Editing a minibinder against LptC

The target is LptC, the periplasmic protein of the LPS export ABC transporter, here from the Terrabacteria group: MKNKFTYILVGLFASMGVVNADMFVPDFETMPAIRCDVSETIYNQDNTVVTHNKYFRIFRIDDEAKKVYLQKAPVDNLLYIDENKVQIHLQTLTDDSIISEQVTIDRTNNTYSGTSQIMYDNAMFQSRYAKTNGLCKALN

The starting design is a minibinder of 91 residues: MEEGPSVRGQAKSFLLKYAPIDPEGWRIYRQIESLDEEMGLDPNEDIELEDYIANVKAFLADLVKNSPNPEFVREVIERFIETLKKLKEKK

Backbone model:
Amino acid sequence: MKNKFTYILVGLFASMGVVNADMFVPDFETMPAIRCDVSETIYNQDNTVVTHNKYFRIFRIDDEAKKVYLQKAPVDNLLYIDENKVQIHLQTLTDDSIISEQVTIDRTNNTYSGTSQIMYDNAMFQSRYAKTNGLCKALN
Amino acid sequence: MEEGPSVRGQAKSFLLKYAPIDPEGWRIYRQIESLDEEMGLDPNEDIELEDYIANVKAFLADLVKNSPNPEFVREVIERFIETLKKLKEKK
């Protein structure tokens, strides 16, 4: 009547990756932070300018864990990180749009640069793109 | 099991519906992101709603004043505040 527990071993290994009792919570108060003041230009597909924006972003960088945070949340995709450069991809999805951003922070000269695609789920609205640049400074 | 987005996070996603209508819609969205950074808030962190609304009004006052489309900007900010209040009531 004793059955084989081969599936138990497989289930055990699979469940080992689902231990959520010790999830890491970042200590944002001690994590190095940088403020980037960003200038954004949005273009139509024919390269005419739609508008200019200015805003800022605060990134928190955990060099030991190789993690980057924006608004105290992990970035969607960390493409590259070292002492000289951070490259990330951000994606925002709504019912009507997709906004995809690629951002490079050059840590050697404290610059921000990026490109974005802005796509709408309404055929009456043309997709747009953006280019960004900015300066960053430490908030130690 | 992931928790759903906060009241504020849902209202911010609603702002993106205005971006294709007028370029000022994009500007409002970006300014709200900066406000959240200024206040040290994450996208899902709840805050006393009346305090957040007061900060929104103060932070965006110059945007309304200086916009080439001030009536649109005022309308969108009012709708954002209404959305925050409605979502809070459901909670």

The site lies mostly on the target's strands, where hydrophobic residues such as Ile42, Phe56, Ile99 and Ile118 mix with charged ones such as Glu40, Arg57 and Glu101. The binder lays its second helix across this surface. Its first helix reaches target Tyr120 and Phe125, and the loop after the second helix meets a target loop at Lys72 and Ala73.

Every structure and binding outcome here is computed, and nothing has been measured. Each mutant is built from, and compared with, the best design so far, called the reference.

1. With p.Tyr29Phe/p.Arg30His/p.Glu37Gln, predicted affinity decreases. All three edits lie in the second helix. His30 still rests against target Tyr55 but lacks the arginine's salt bridges to target Glu40 and Glu101. Phe29 gives up a faint touch on target Thr92, while Gln37 hydrogen bonds to the target backbone at Phe56 and Ile58 instead of Gln71. The lost charge pairing is a plausible cause, though no edit is isolated.

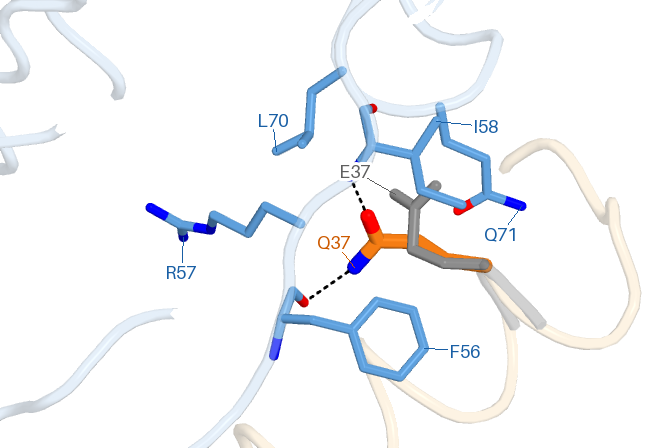
The p.Glu37Gln edit near target Phe56, Arg57, Ile58 and Gln71, with the old side chain gray, the new one orange and target residues blue. Dashes in these pictures mark polar contacts in a single prediction; only those that persist from model to model count as bonds in the text.

2. Predicted affinity decreases sharply for p.Arg30Glu. The mutant cannot be placed reliably on the target, so its contacts are unknown. In the reference, Arg30 pairs with target Glu40 and Glu101, and a negative charge there would probably turn attraction into repulsion.

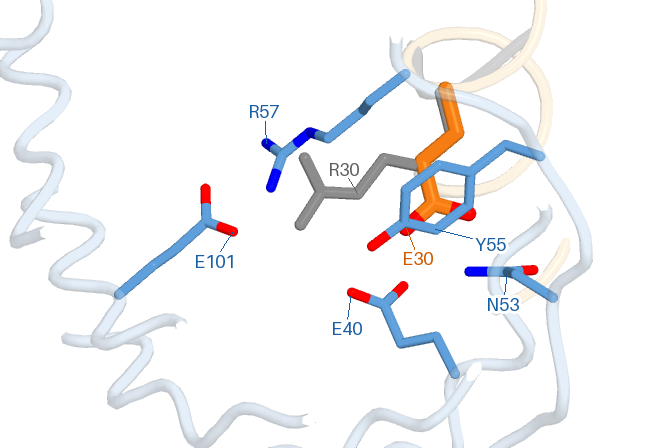
The p.Arg30Glu mutant laid onto the reference pose, with target Glu40, Tyr55, Arg57 and Glu101.

3. For p.Glu3Lys/p.Pro20Ala/p.Gly40Asp, predicted affinity increases. In the binder's loop, Asp40 keeps the glycine's backbone hydrogen bond to target Lys72 and adds salt bridges to target Arg60 and Lys72. In the first helix, Ala20 stays against target Tyr120 and Phe125, and the binder backbone at positions 16 and 20 now hydrogen bonds to that tyrosine. Position 3 makes no lasting contact either way. Charge pairing and the removal of a helical proline may each help. This mutant becomes the reference.

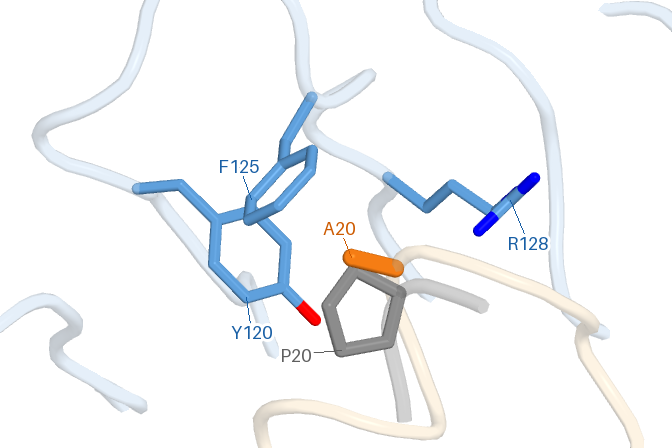
The p.Pro20Ala edit beside target Tyr120, Phe125 and Arg128.

4. The edit p.Gly9Gln leaves predicted affinity about the same. Neither glycine nor glutamine engages the target steadily from this spot in the first helix, which fits the outcome. The edit is not kept.

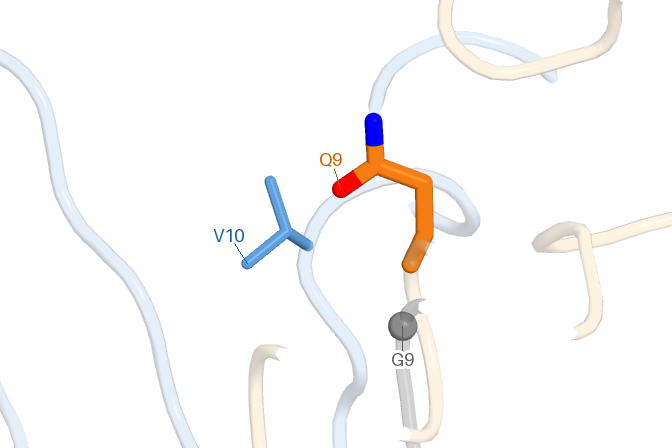
The p.Gly9Gln edit, shown with target Val10.

5. With p.Glu37Ala, predicted affinity increases. Glu37 lies against target Phe56, Arg57, Ile58 and Gln71 and hydrogen bonds to the Ile58 backbone. Alanine gives up that bond and the Arg57 contact but keeps the rest, while binder Trp26 and Tyr29 settle onto target Ile99. A methyl group may suit this partly hydrophobic spot better than a carboxylate, which is costly to pull out of water. Ala37 joins the reference.

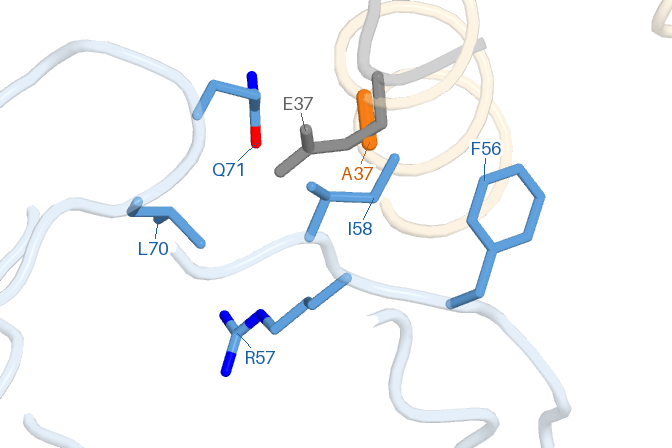
The p.Glu37Ala edit among target Phe56, Arg57, Ile58 and Gln71.

6. A large decrease in predicted affinity follows p.Glu33Trp. In the reference, Glu33 reaches from the second helix to form a salt bridge with target Arg57. Tryptophan only grazes target Gln71, and binder Trp26 loses its contacts with target Glu40 and Ile99 as it finds others. The bulky ring apparently offers little in exchange for the charge pair.

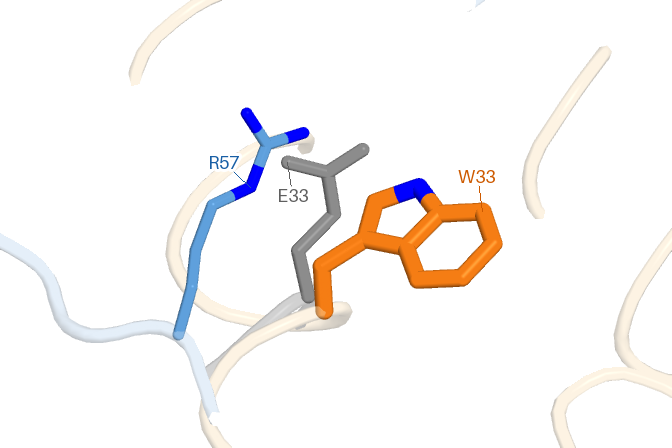
The p.Glu33Trp edit next to target Arg57.

7. For p.Gly9Gln/p.Lys12Phe/p.Pro23Ala, predicted affinity decreases steeply. Pro23, early in the second helix, sits against target Val50 and Thr51, whereas alanine hardly reaches them, and the binder shifts on the target. Positions 9 and 12 make no stable contact before or after. Since p.Gly9Gln alone is neutral in mutant 4, the lost proline is a reasonable suspect, but Phe12 cannot be cleared.

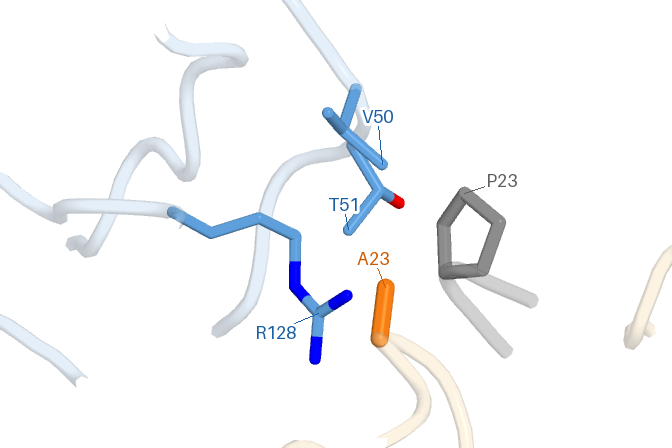
The p.Pro23Ala edit with target Val50, Thr51 and Arg128.

8. Predicted affinity holds roughly steady with p.Ala20Val. Alanine touches target Tyr120 and Phe125, while valine keeps only the tyrosine, and binder Leu16 picks up target Thr94. The position seems to tolerate a little more bulk without profiting from it, and Ala20 stays.

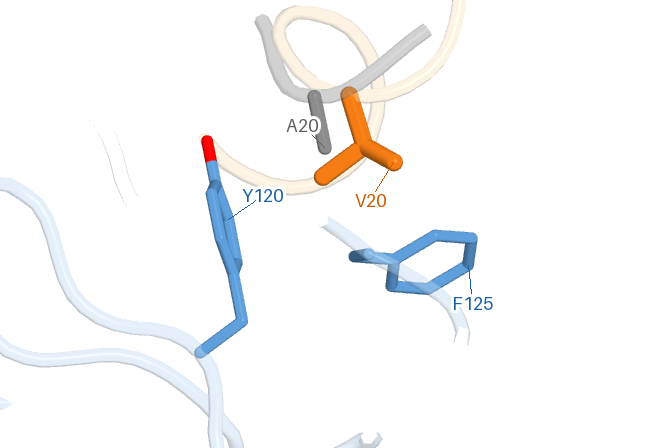
The p.Ala20Val edit beside target Tyr120 and Phe125.

9. With p.Lys17Leu/p.Arg30Lys/p.Asp40Phe, predicted affinity decreases greatly. Lys30 retains the salt bridge to target Glu101 but not the one to target Glu40. Binder Phe40 lies against target Arg60 without the aspartate's charge pairing, and Leu17 puts a hydrophobic group against target Asp96, which the lysine only brushes. Each edit plausibly worsens the match to a charged target residue, so the blame cannot be assigned to one.

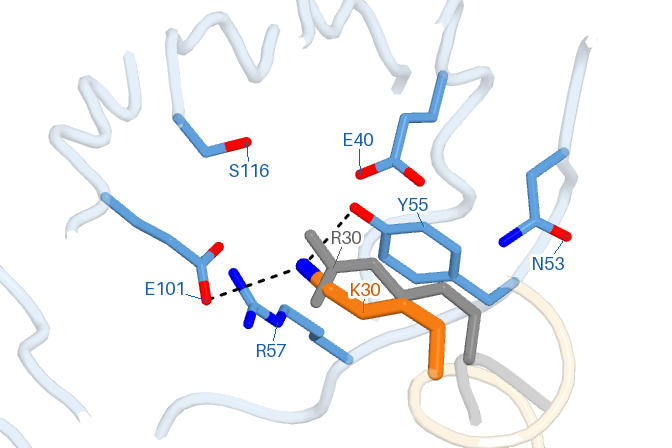
The p.Arg30Lys edit among target Glu40, Tyr55, Arg57 and Glu101.

10. The mutant p.Leu16Ile/p.Asp36Asn/p.Phe59Arg decreases predicted affinity. Ile16 keeps the leucine's contacts with target Ile99 and Tyr120 and adds Thr92, while position 36 still just skims target Gln71. In the third helix, Arg59 loses a marginal contact with target Phe56. Elsewhere, the salt bridge from binder Asp40 to target Arg60 disappears. Replacing an aromatic residue with a charged one might disturb the binder's own packing, but this is conjecture.

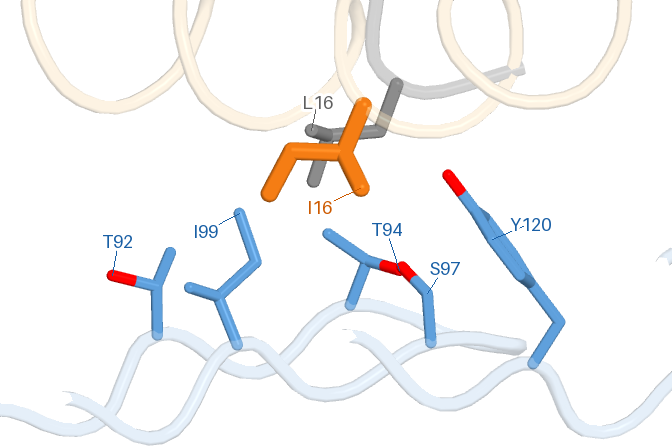
The p.Leu16Ile edit near target Thr92, Thr94, Ile99 and Tyr120.

11. Predicted affinity decreases markedly for p.Met1Phe/p.Arg27Gln/p.Asp42Asn. In the second helix, Gln27 still bonds to the backbone of target His52 but lacks the arginine's hydrogen bonds to target Thr51 and Asn53. In the loop, binder Asp42 hydrogen bonds to the backbone of target Lys72 and Ala73, and asparagine lets go. Position 1 has no settled contact in either form. The losses at 27, at 42 or at both could be responsible.

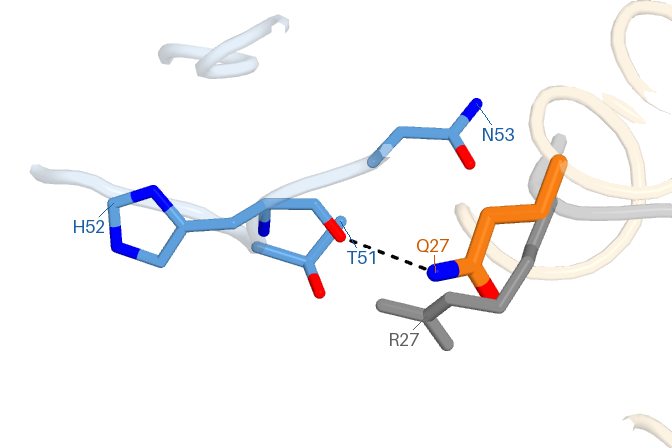
The p.Arg27Gln edit alongside target Thr51, His52 and Asn53.

12. For p.Glu24Asp/p.Arg27Gln/p.Ala37Ser, the decrease in predicted affinity is large. Here Gln27 makes only glancing contact with target His52 and Asn53. Ser37 keeps the alanine's neighbors and adds a hydrogen bond to target Gln71, while position 24 remains unengaged. Binder Glu45 also loses its salt bridge to target Lys72. Gln27 is common to this mutant and the previous one, which is suggestive, although other edits accompany it each time.

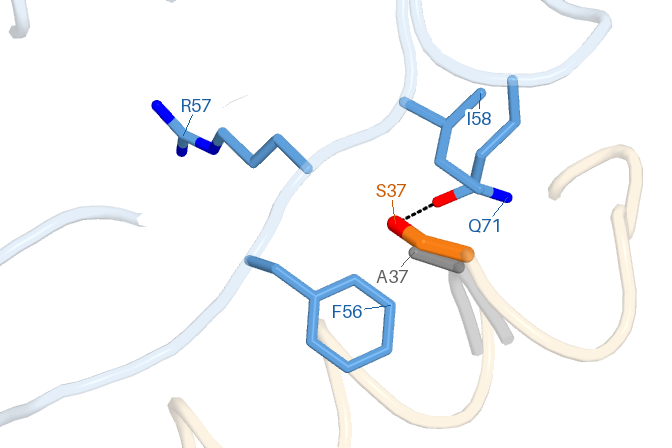
The p.Ala37Ser edit among target Phe56, Arg57, Ile58 and Gln71.

13. With p.Glu38Ser, predicted affinity decreases. Glu38, late in the second helix, leans on target Phe56, and the shorter serine scarcely reaches it. The binder's loop also loses some contact with target Lys72 and Ala73. Glutamate may matter here for its length, since its methylene groups can cover an aromatic ring.

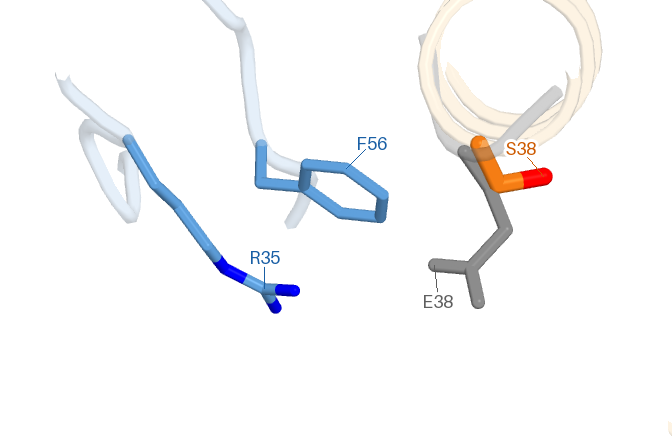
The p.Glu38Ser edit with target Arg35 and Phe56.

14. Predicted affinity is essentially unchanged by p.Ala19Ser/p.Arg27Ile/p.Asp36Gly. Ile27 rests on target Thr51 and Asn53 without the arginine's hydrogen bonds. Ser19 turns faint contacts with target Tyr120 and Arg128 into hydrogen bonds, Gly36 stays at the fringe of target Gln71, and the binder shifts position. Gains may be offsetting losses, and Arg27 is evidently replaceable in this combination. The reference stands.

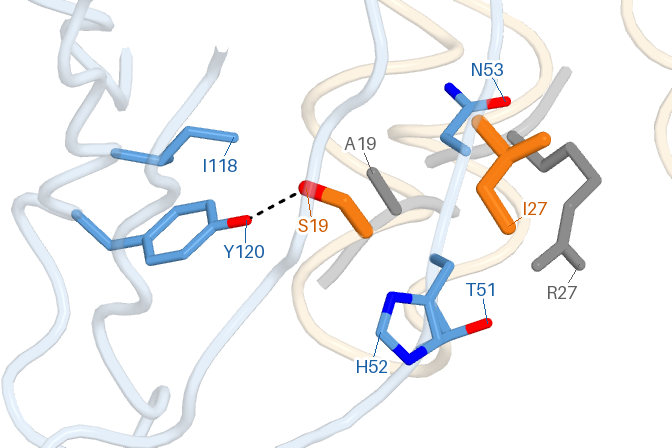
The p.Arg27Ile and p.Ala19Ser edits with target Thr51, His52, Asn53, Ile118 and Tyr120.

15. The edit p.Asp36His makes no clear difference to predicted affinity. Like aspartate, histidine only brushes target Gln71, while the binder's loop trades some contacts around target Lys72 and Ala73 for others. Position 36 appears peripheral, and the edit is not carried forward.

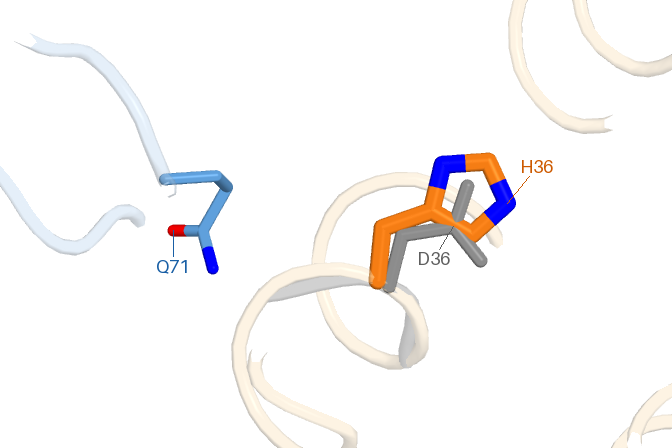
The p.Asp36His edit next to target Gln71.

16. With p.Arg30Leu, predicted affinity decreases sharply. Leucine preserves the contact with target Tyr55 but cannot pair with target Glu40 or Glu101. The binder moves, and its Leu16 parts from target Ile99 and Tyr120. Hydrophobic contact alone seems a poor substitute for a positive charge beside these carboxylates.

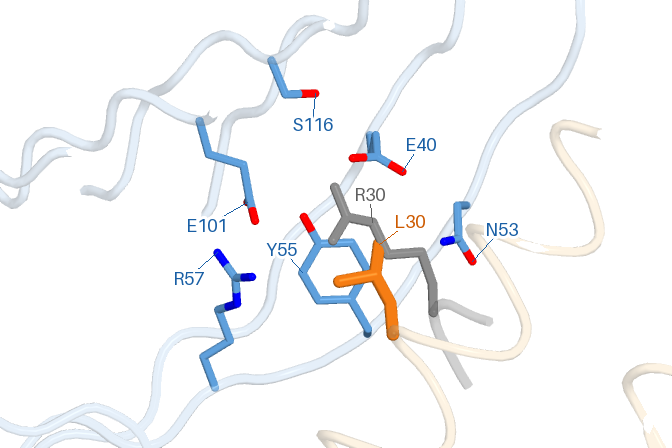
The p.Arg30Leu edit among target Glu40, Tyr55, Arg57 and Glu101.

17. Predicted affinity decreases with p.Arg30Gly. The salt bridges to target Glu40 and Glu101 vanish, and little contact with target Tyr55 remains. The penalty is smaller than for leucine or glutamate, which the contacts do not explain. Perhaps glycine leaves room for water around the target's charges.

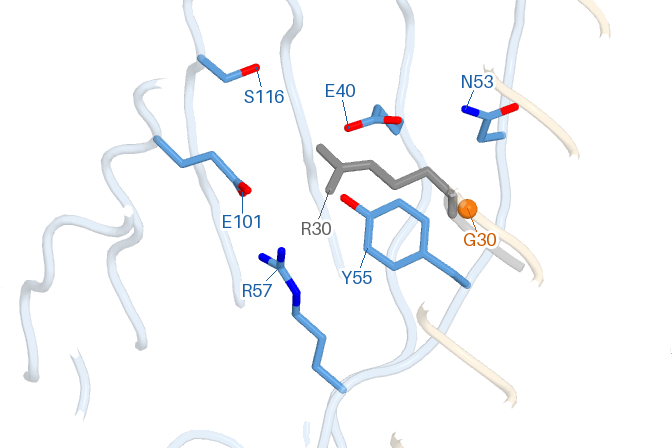
The p.Arg30Gly edit near target Glu40, Tyr55, Arg57 and Glu101.

18. For p.Leu16Tyr, predicted affinity decreases. Tyrosine keeps the leucine's contacts with target Ile99 and Tyr120 and extends to Thr94 and Ile118. However, binder Trp26 and Tyr29 both come away from target Ile99. The larger ring may gain its contacts by crowding its neighbors off the same hydrophobic patch.

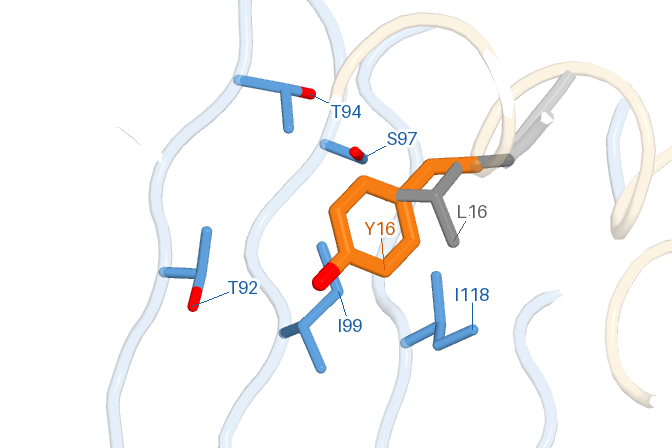
The p.Leu16Tyr edit beside target Thr94, Ile99 and Ile118.

The best design is mutant 5, which carries p.Glu3Lys/p.Pro20Ala/p.Glu37Ala/p.Gly40Asp. Its predicted affinity is far higher than that of the starting design, and its interface is modelled with confidence.

Its sequence is: MEKGPSVRGQAKSFLLKYAAIDPEGWRIYRQIESLDAEMDLDPNEDIELEDYIANVKAFLADLVKNSPNPEFVREVIERFIETLKKLKEKK

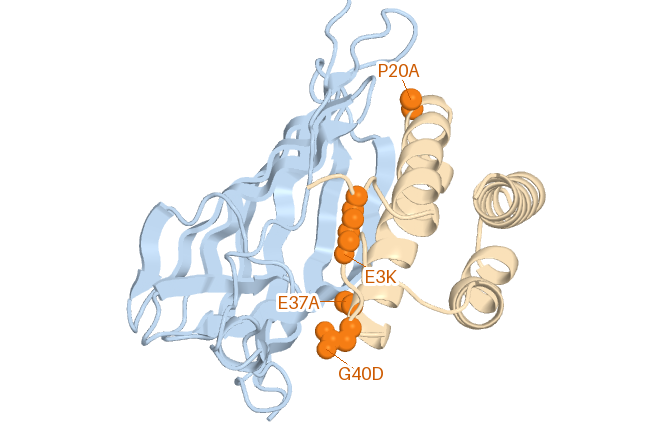
The whole final complex, with the target pale blue, the binder pale orange and side chains that differ from the start as orange spheres.

Against this target, the predictions favor a helix that lies across the strands and answers their charges. The clearest preference is for arginine at binder position 30, bridging target Glu40 and Glu101, since glutamate, leucine and glycine each lower predicted affinity on their own. Glutamate at 33 pairs with target Arg57. In the binder's loop, aspartates at 40 and 42 engage target Arg60, Lys72 and Ala73, although the evidence for them comes from combined edits. The same caution applies to binder Pro23 and Arg27, which lie along the target strand from Val50 to Asn53.

On the hydrophobic patches, the predictions favor a fitting size. Binder Leu16, Trp26 and Tyr29 share target Ile99, and alanine or valine at 20 meets target Tyr120. Around target Phe56, a small alanine is preferred at 37 and the longer glutamate at 38. Binder positions 9 and 36 look tolerant. The changes to avoid are removing matched charges, shortening the side chain at 38, and placing large aromatic rings at 16 or 33.